# Reshaping a minibinder against a VOC domain protein

A phenylalanine lies on a strand of the target, a VOC domain-containing protein from Pseudomonadota, near several methionines and proline-bearing loops. An 80-residue minibinder meets this surface with its first strand and first helix.

Target sequence: MHHILAAALCGAAPAAWLGGSVEAQAQTPSAPAAASRGAVIGAAVHVADLSKSLKFYRDALGMRVMAQFNPPSSADKSRPDTVLNFGNGPADTMLMLLGDREAGGPRKIEHGFGFARVVLRLPNLALVNESLRAHGFPAGEIKGAHGTVTLMMLTDPDGYTVEIIQG

Starting binder: SGAEDFDVIVDVDPEKNKVTVTFNQKPGKPPPTDEQKAFYLAGIKHNLKYIVRRYLEIAGMPDVDLDYENVEIEVVDAEA

This is the structural model for those sequences.
Amino acid sequence: MHHILAAALCGAAPAAWLGGSVEAQAQTPSAPAAASRGAVIGAAVHVADLSKSLKFYRDALGMRVMAQFNPPSSADKSRPDTVLNFGNGPADTMLMLLGDREAGGPRKIEHGFGFARVVLRLPNLALVNESLRAHGFPAGEIKGAHGTVTLMMLTDPDGYTVEIIQG
Amino acid sequence: SGAEDFDVIVDVDPEKNKVTVTFNQKPGKPPPTDEQKAFYLAGIKHNLKYIVRRYLEIAGMPDVDLDYENVEIEVVDAEA
């Protein structure tokens, strides 16, 4: 009558290899740092009015302008490409605000089904709503999602959907 | 905090293999501190290839790139 060898369990994290004990060695792969396996570094969107977009993302939502650039050869000097992040570190995910450099002027921004939204995490959605109102934007409706996620959906100045998750 | 006090402008010169980061002090605001500049530079360096390629694309040079192993990064303080 042979007995079960209990699989090892991870301490704080679940990770007991299941049941019926594995005679072959099982190795838990260690995940490499994001830089070594690749990364989503950000998203880029065209904006019609950079000043209004900055009022929304920088002033109301607290993002930082990491860098701006507009080469001297550019025909439109009023719309630098603008790189935003939250300023937590050099590897922060970026939101890039791009001017449309079409020679006949900026094209109308159209929204199809395909791209859904940008998702941000901020610590206190009630304070975000106070800031939105203070900067002339509608407050979002704070909702509990299934599970425990607190979130709201916003519309940016160009009609892009922005989901804010509290965390 | 610092973004209220200065703009951070990036320029690329492919002929000199050089990137210039200008901290443009806003009128009536304090100049950037060394710690602030280091913070912004770390982010720019981390994302340098994206920034340079986008810059050169806008400049009409999408097939030009830098030698990133030998790139010069110049830091400039300016007043608006």

Every structure and binding effect here is computed by a model, not measured. Each candidate modifies the incumbent, the best design so far. Replaced residues belong to the binder, and the partners they touch belong to the target. Binder positions 8 to 11 lie on the strand, and 39 to 59 on the helix.

## Ala3 to Ser, Ile44 to Val, Asn47 to Tyr, Ile58 to Leu

Loop residue Ala3 has no steady partner. Ile44 touches Ala67, Asn47 touches Met94, and Ile58 meets Phe69, Pro71, Asp81 and Arg101. How does this candidate fare?

Result: Predicted binding is stronger, and all four replacements enter the incumbent. Tyr47 packs against Val83 and Met94 and hydrogen-bonds to Asn85 and the Asp92 backbone. Ser3 and Val44 only graze the target, while Leu58 loses Asp81. Tyrosine's reach and hydroxyl plausibly help, though no replacement is isolated.

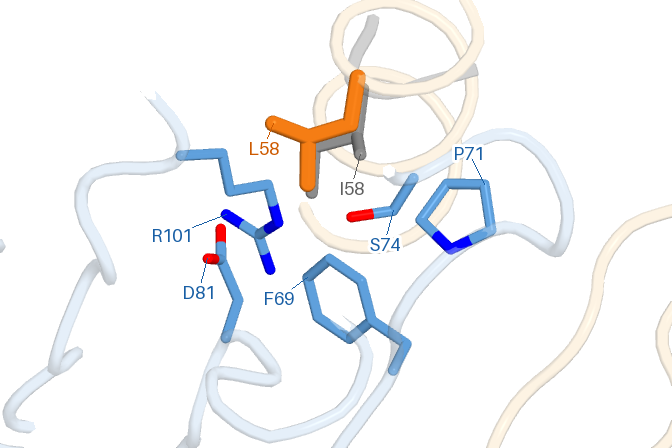
Ile58 to Leu near Phe69, Pro71 and Arg101, with the old side chain gray, the new orange and target residues blue. In every panel, a dashed line is a polar contact in that particular model; only those that persist from model to model count as bonds in the text.

## His46 to Gln, Tyr50 to Trp

His46 rests on Ala91, and Tyr50 on Met94 and Met96. What does a larger ring do?

Result: The pair is computed to be strongly unfavorable. Gln46 keeps Ala91, but Trp50 trades Met94 for Phe69, and binder Phe39 loses Met66. The indole may be too bulky here.

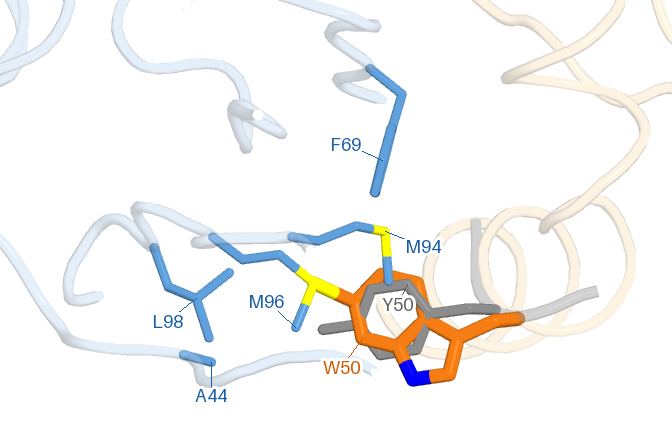
Tyr50 to Trp near target Phe69, Met94 and Met96.

## Phe39 to Tyr, Gly43 to Gln

Phe39 covers Met66, Gly87, Gly89 and Pro90, while Gly43 skims Met66 and Pro90. Do polar groups suit this patch?

Result: Predicted binding is weaker. Tyr39 hydrogen-bonds to both glycine backbones but leaves Met66; Gln43 packs there and bonds to Asn85. The new bonds may not repay the cost of shedding water.

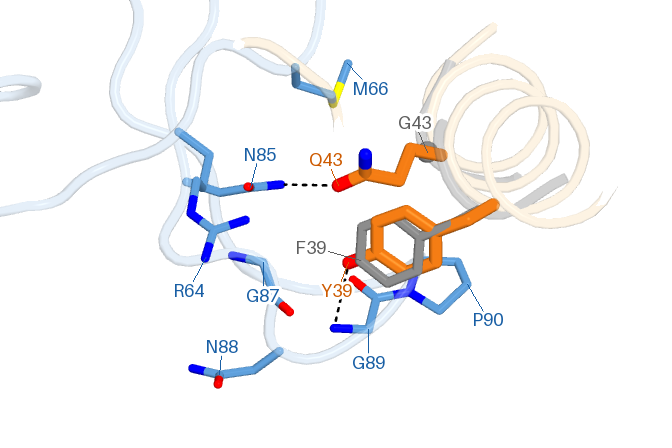
Phe39 to Tyr and Gly43 to Gln near target Met66, Asn85 and Pro90.

## Tyr40 to Phe, His46 to Phe

Tyr40 lies against Arg64 and Met66, and His46 against Ala91. What follows when both become nonpolar?

Result: The change is computed to be unfavorable. Both keep their partners and Phe46 adds target Ile41, so the contacts do not explain the decline.

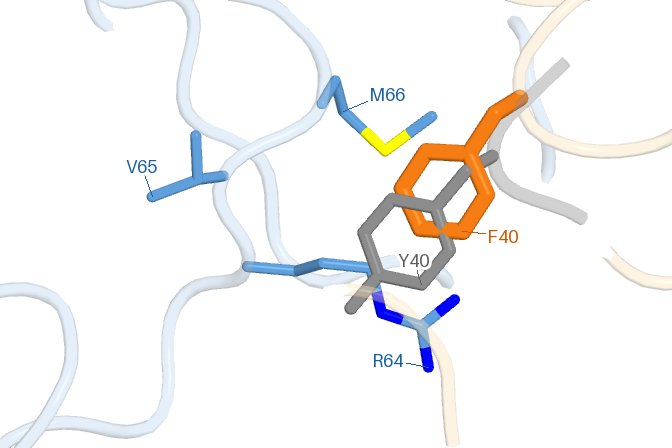
Tyr40 to Phe near target Arg64 and Met66.

## His46 to Ile, Arg54 to Val, Leu58 to Phe, Ala59 to Lys

His46 touches Ala91. Arg54 forms a salt bridge with Asp81 and packs on Phe69 and Leu98. Leu58 and Ala59 share Pro71. How does the helix respond?

Result: Predicted binding is far weaker, with no reliable placement of the binder. Valine cannot form the salt bridge, one possible cause among several.

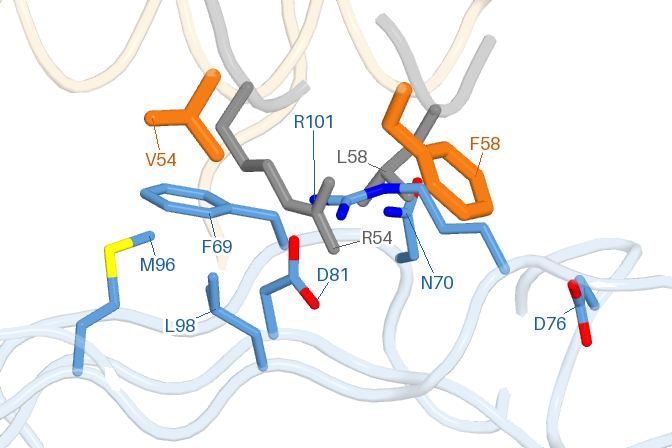
Leu58 to Phe and Arg54 to Val near target Phe69 and Asp81.

## Ile9 to Asn, Tyr50 to Val

Ile9 brushes Gln68, while Tyr50 spans Met94 and Met96. What does shrinking the side chain at 50 bring?

Result: The pair is computed to be favorable, and both replacements are carried forward. Asn9 still only brushes Gln68. Val50 keeps Met94, and binder Arg54 now reaches Met96. Relief of crowding would fit both this and the tryptophan outcome, although Asn9 may contribute.

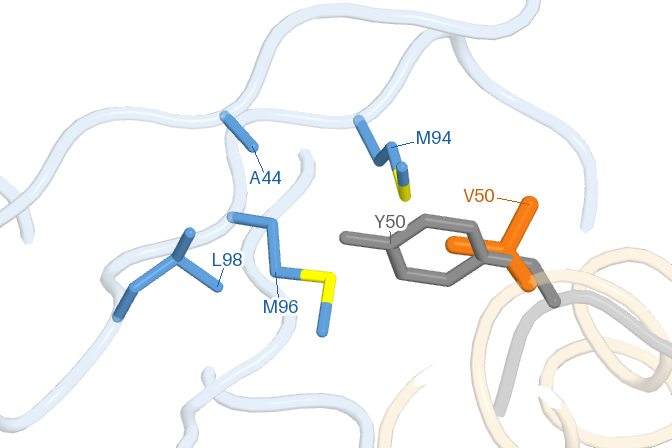
Tyr50 to Val near target Met94 and Met96.

## Val8 to Phe, Asn9 to Ile, Ala42 to Glu, Tyr47 to Asn

Val8 touches Ala67 and pairs with the Gln68 backbone, Asn9 grazes Gln68, and Ala42 meets Pro90. Tyr47 packs on Ile41, Val83 and Met94, bonding to Asn85 and Asp92. What happens?

Result: Predicted binding falls sharply, and the pose is uncertain. Losing the tyrosine's ring and hydroxyl may contribute.

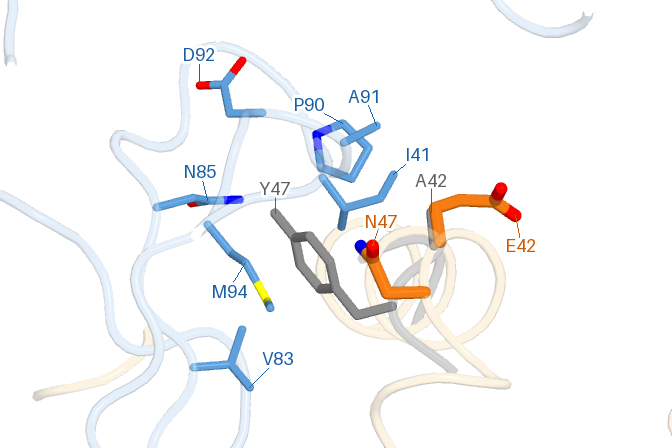
Tyr47 to Asn and Ala42 to Glu, overlaid on the incumbent's pose near target Asn85, Pro90 and Met94.

## Val10 to Tyr, Ala42 to Tyr

Val10 pairs with the Gln68 backbone, and Ala42 sits against Pro90. How do two aromatic rings fare?

Result: They are computed to be highly unfavorable, and no dependable complex emerges. Either could crowd a close approach.

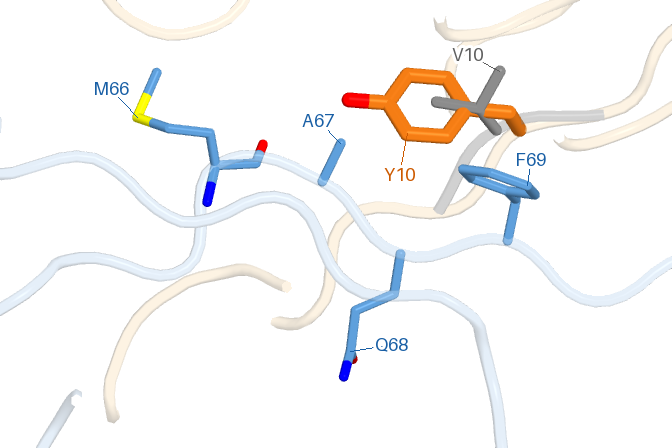
Val10 to Tyr, overlaid on the incumbent's pose near target Gln68 and Phe69.

## Tyr47 to Asn, Leu58 to Ala

Tyr47 bridges Met94, Asn85 and their neighbors; Leu58 covers Phe69, Pro71 and Arg101. What does shortening both do?

Result: Predicted binding is much weaker. Asn47 keeps only Met94, Ala58 only Pro71, and binder Ile51 loses Val83. The helix probably loses grip at both spots.

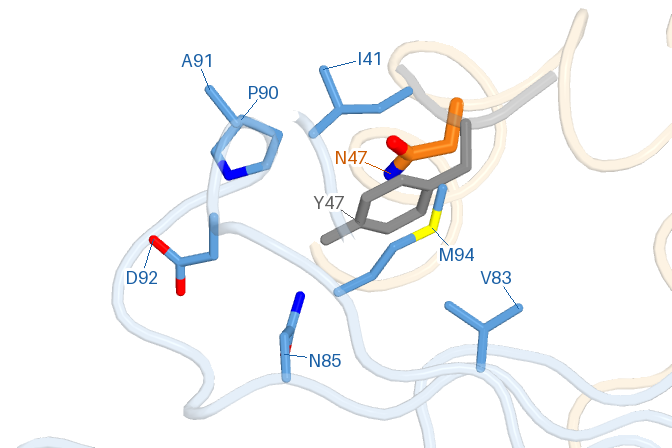
Tyr47 to Asn near target Val83, Asn85 and Met94.

## Val8 to Glu, Asp11 to Glu, Leu58 to Ile, Ala59 to Val

Val8 adjoins Ala67, Asp11 skims Asn70 and Pro72, and Leu58 and Ala59 meet Pro71. What is the combined effect?

Result: It is computed to be very unfavorable, without a trustworthy pose. Charge beside Ala67, or branching near the helix backbone, could be responsible.

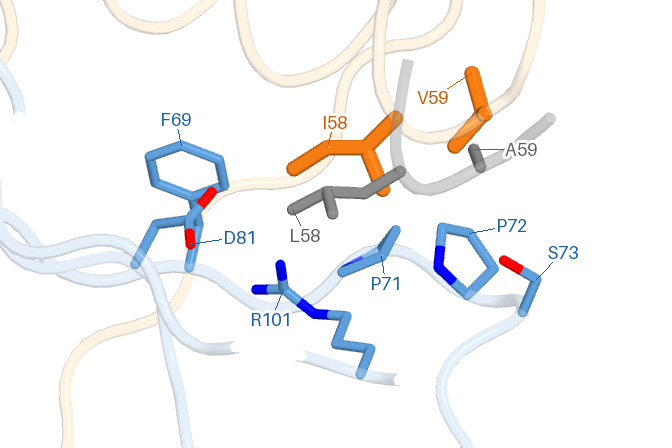
Leu58 to Ile and Ala59 to Val near target Phe69 and Pro71.

## Val8 to Ile, Val10 to Ile, Tyr40 to Ala, Tyr55 to Phe

Both valines pair with Gln68, Tyr40 covers Met66, and Tyr55 touches Phe69 and Pro71. How does this nonpolar set compare?

Result: Predicted binding is far weaker, and the binder's position is unresolved. Ala40 would likely uncover Met66, but the cause remains open.

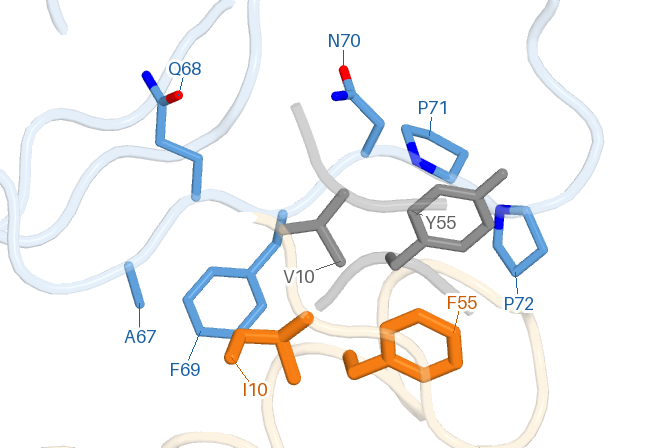
Tyr55 to Phe and Val10 to Ile near target Gln68, Phe69 and Pro71.

## Asn9 to Gln, Arg54 to Trp, Leu58 to Val, Ala59 to Val

Asn9 grazes Gln68, Arg54 links Asp81 with Phe69, Met96 and Leu98, and Leu58 and Ala59 touch Pro71. Can a ring stand in for arginine?

Result: The set is computed to be strongly unfavorable, with no credible pose. Tryptophan offers Asp81 no countercharge, which may matter.

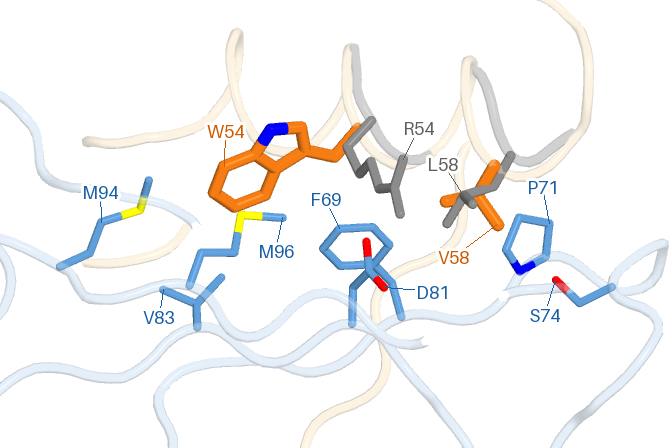
Arg54 to Trp and Leu58 to Val, overlaid on the incumbent's pose near target Phe69 and Asp81.

## Val8 to Ile, Gly43 to Asp

Val8 meets Ala67 and Gln68, and Gly43 lies close to Met66 and Pro90. What does an acid do here?

Result: Predicted binding drops steeply. Ile8 preserves its contacts, and Asp43 gains an Arg64 salt bridge and an Asn85 hydrogen bond. However, binder Phe39 loses Met66 and Pro90, and Tyr47 loses Val83. A side chain at 43 may disturb its neighbors' packing.

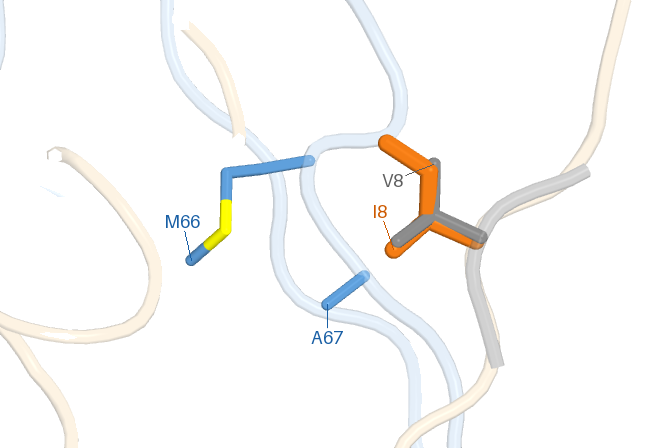
Val8 to Ile near target Met66 and Ala67.

## Val8 to Pro, His46 to Ala, Tyr47 to Asn, Arg53 to Glu

Val8 pairs with Gln68, His46 touches Ala91, Tyr47 bonds to Asn85 and Asp92, and Arg53 has no lasting partner. Which way does this go?

Result: The candidate is computed to be markedly unfavorable. Pro8 and Ala46 retain their partners, and Glu53 finds none. Asn47 loses both hydrogen bonds along with Ile41 and Val83, the likeliest cost.

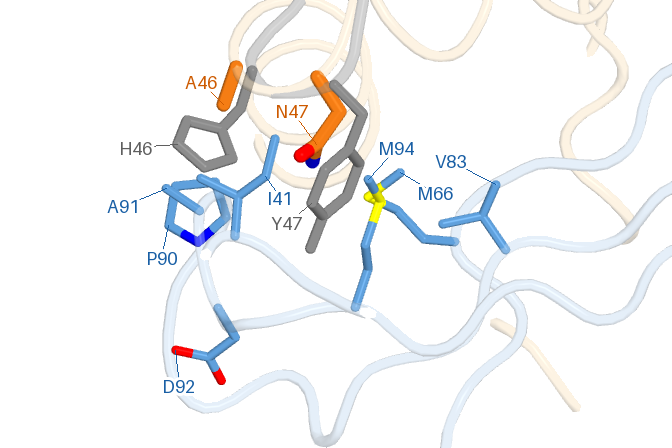
Tyr47 to Asn and His46 to Ala near target Val83, Ala91 and Met94.

## Asn9 to Ser, Phe39 to Met, Tyr40 to Gln, Leu58 to Ile

Asn9 skims Gln68, Phe39 and Tyr40 share Met66, and Leu58 covers Phe69 and Pro71. What follows from removing both rings?

Result: Predicted binding is much weaker. Ser9 changes little, Ile58 adds Asp81, and Gln40 hydrogen-bonds to Arg64 and the nearby backbone. But Met39 hardly reaches the target, and binder Tyr47 loses Val83 and Asn85. Lost packing seems to outweigh the new bonds.

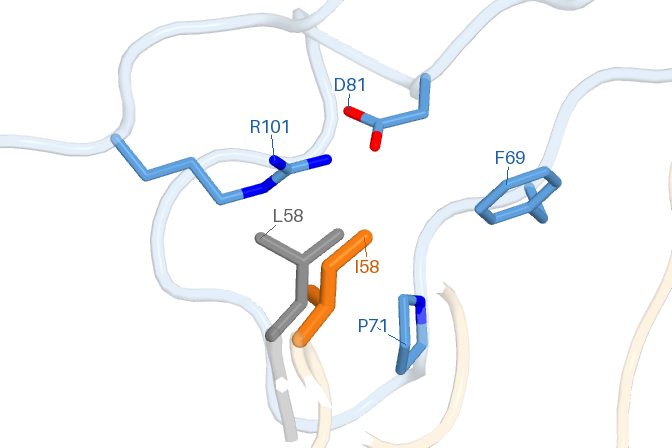
Leu58 to Ile near target Phe69, Pro71 and Asp81.

## Tyr55 to Gln, Glu57 to Arg

Tyr55 lies on Phe69 and Pro71; Glu57 has no steady contact. How do these replacements fare?

Result: They are computed to be unfavorable, and the binder shifts. Gln55 hydrogen-bonds to Asp81 and the Phe69 and Asn70 backbone, while Arg57 stays free. Binder Val50, Ile51 and Arg54 each lose a nonpolar contact, suggesting that tyrosine helps seat the helix.

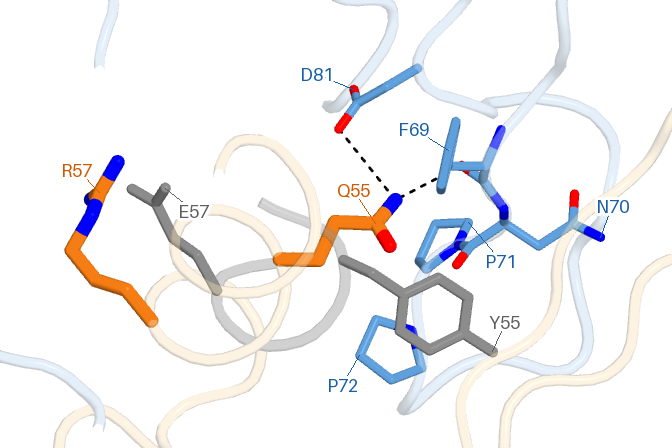
Tyr55 to Gln and Glu57 to Arg near target Phe69 and Asp81, with the old binder overlaid on the new pose.

## Val8 to Leu, Ala42 to Val, Val50 to Ile, Arg54 to His

Val8 touches Ala67, Ala42 touches Pro90, Val50 touches Met94, and Arg54 pairs with Asp81. What is the outcome?

Result: Predicted binding is far weaker, with no convincing placement. Histidine, shorter and mostly neutral, probably cannot sustain the salt bridge; the three enlargements may also hurt.

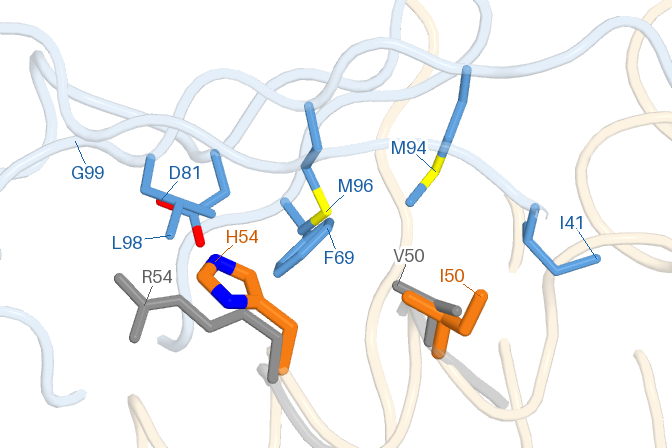
Arg54 to His and Val50 to Ile, overlaid on the incumbent's pose near target Asp81 and Met94.

## Asn9 to Ser, Val10 to Thr, Tyr40 to Trp, Val50 to Ile

Asn9 and Val10 adjoin Gln68, Tyr40 rests on Met66, and Val50 on Met94. How does this combination compare?

Result: It is computed to be highly unfavorable. The pose is too uncertain for contacts to explain why.

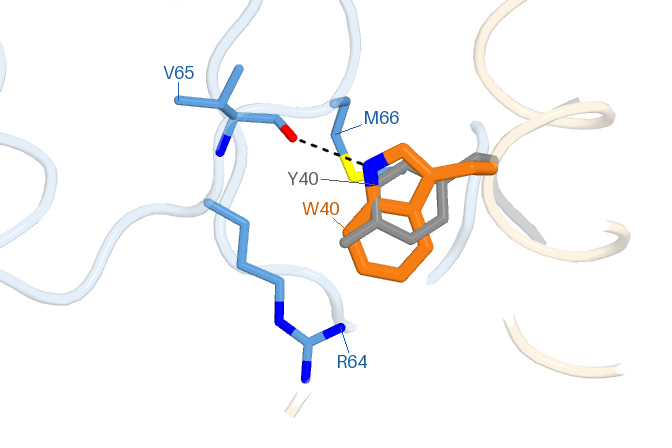
Tyr40 to Trp near target Arg64 and Met66.

## What this target wants

The best design carries Ser3, Asn9, Val44, Tyr47, Val50 and Leu58. Its modelled interface is confident, and its predicted binding is far stronger than the start's.

Final binder: SGSEDFDVNVDVDPEKNKVTVTFNQKPGKPPPTDEQKAFYLAGVKHYLKVIVRRYLELAGMPDVDLDYENVEIEVVDAEA

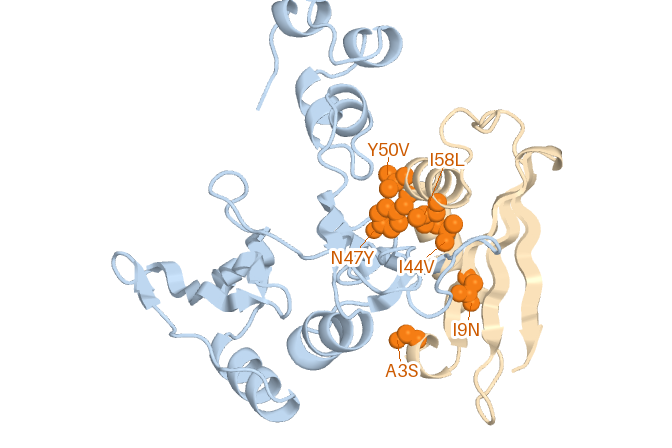
The final complex, with the target pale blue, the binder pale orange and replaced side chains as orange spheres.

The predictions favor a binder strand that pairs with target Gln68 through Val8 and Val10, beside a closely packed helix. On that helix they favor Phe39 and Tyr40 over Met66, and Tyr47 combining packing on Met94 with hydrogen bonds to Asn85 and Asp92. Ile51, Tyr55 and Leu58 supply nonpolar cover for Phe69, while Arg54 brings both length and a charge for Asp81. Small residues appear to suit positions 42, 43, 50 and 59.

Since replacements come in groups, these preferences are inferences. The predictions argue against bulk at 50, shortening Tyr47, removing the charge at 54, and trading nonpolar packing for extra polar contacts.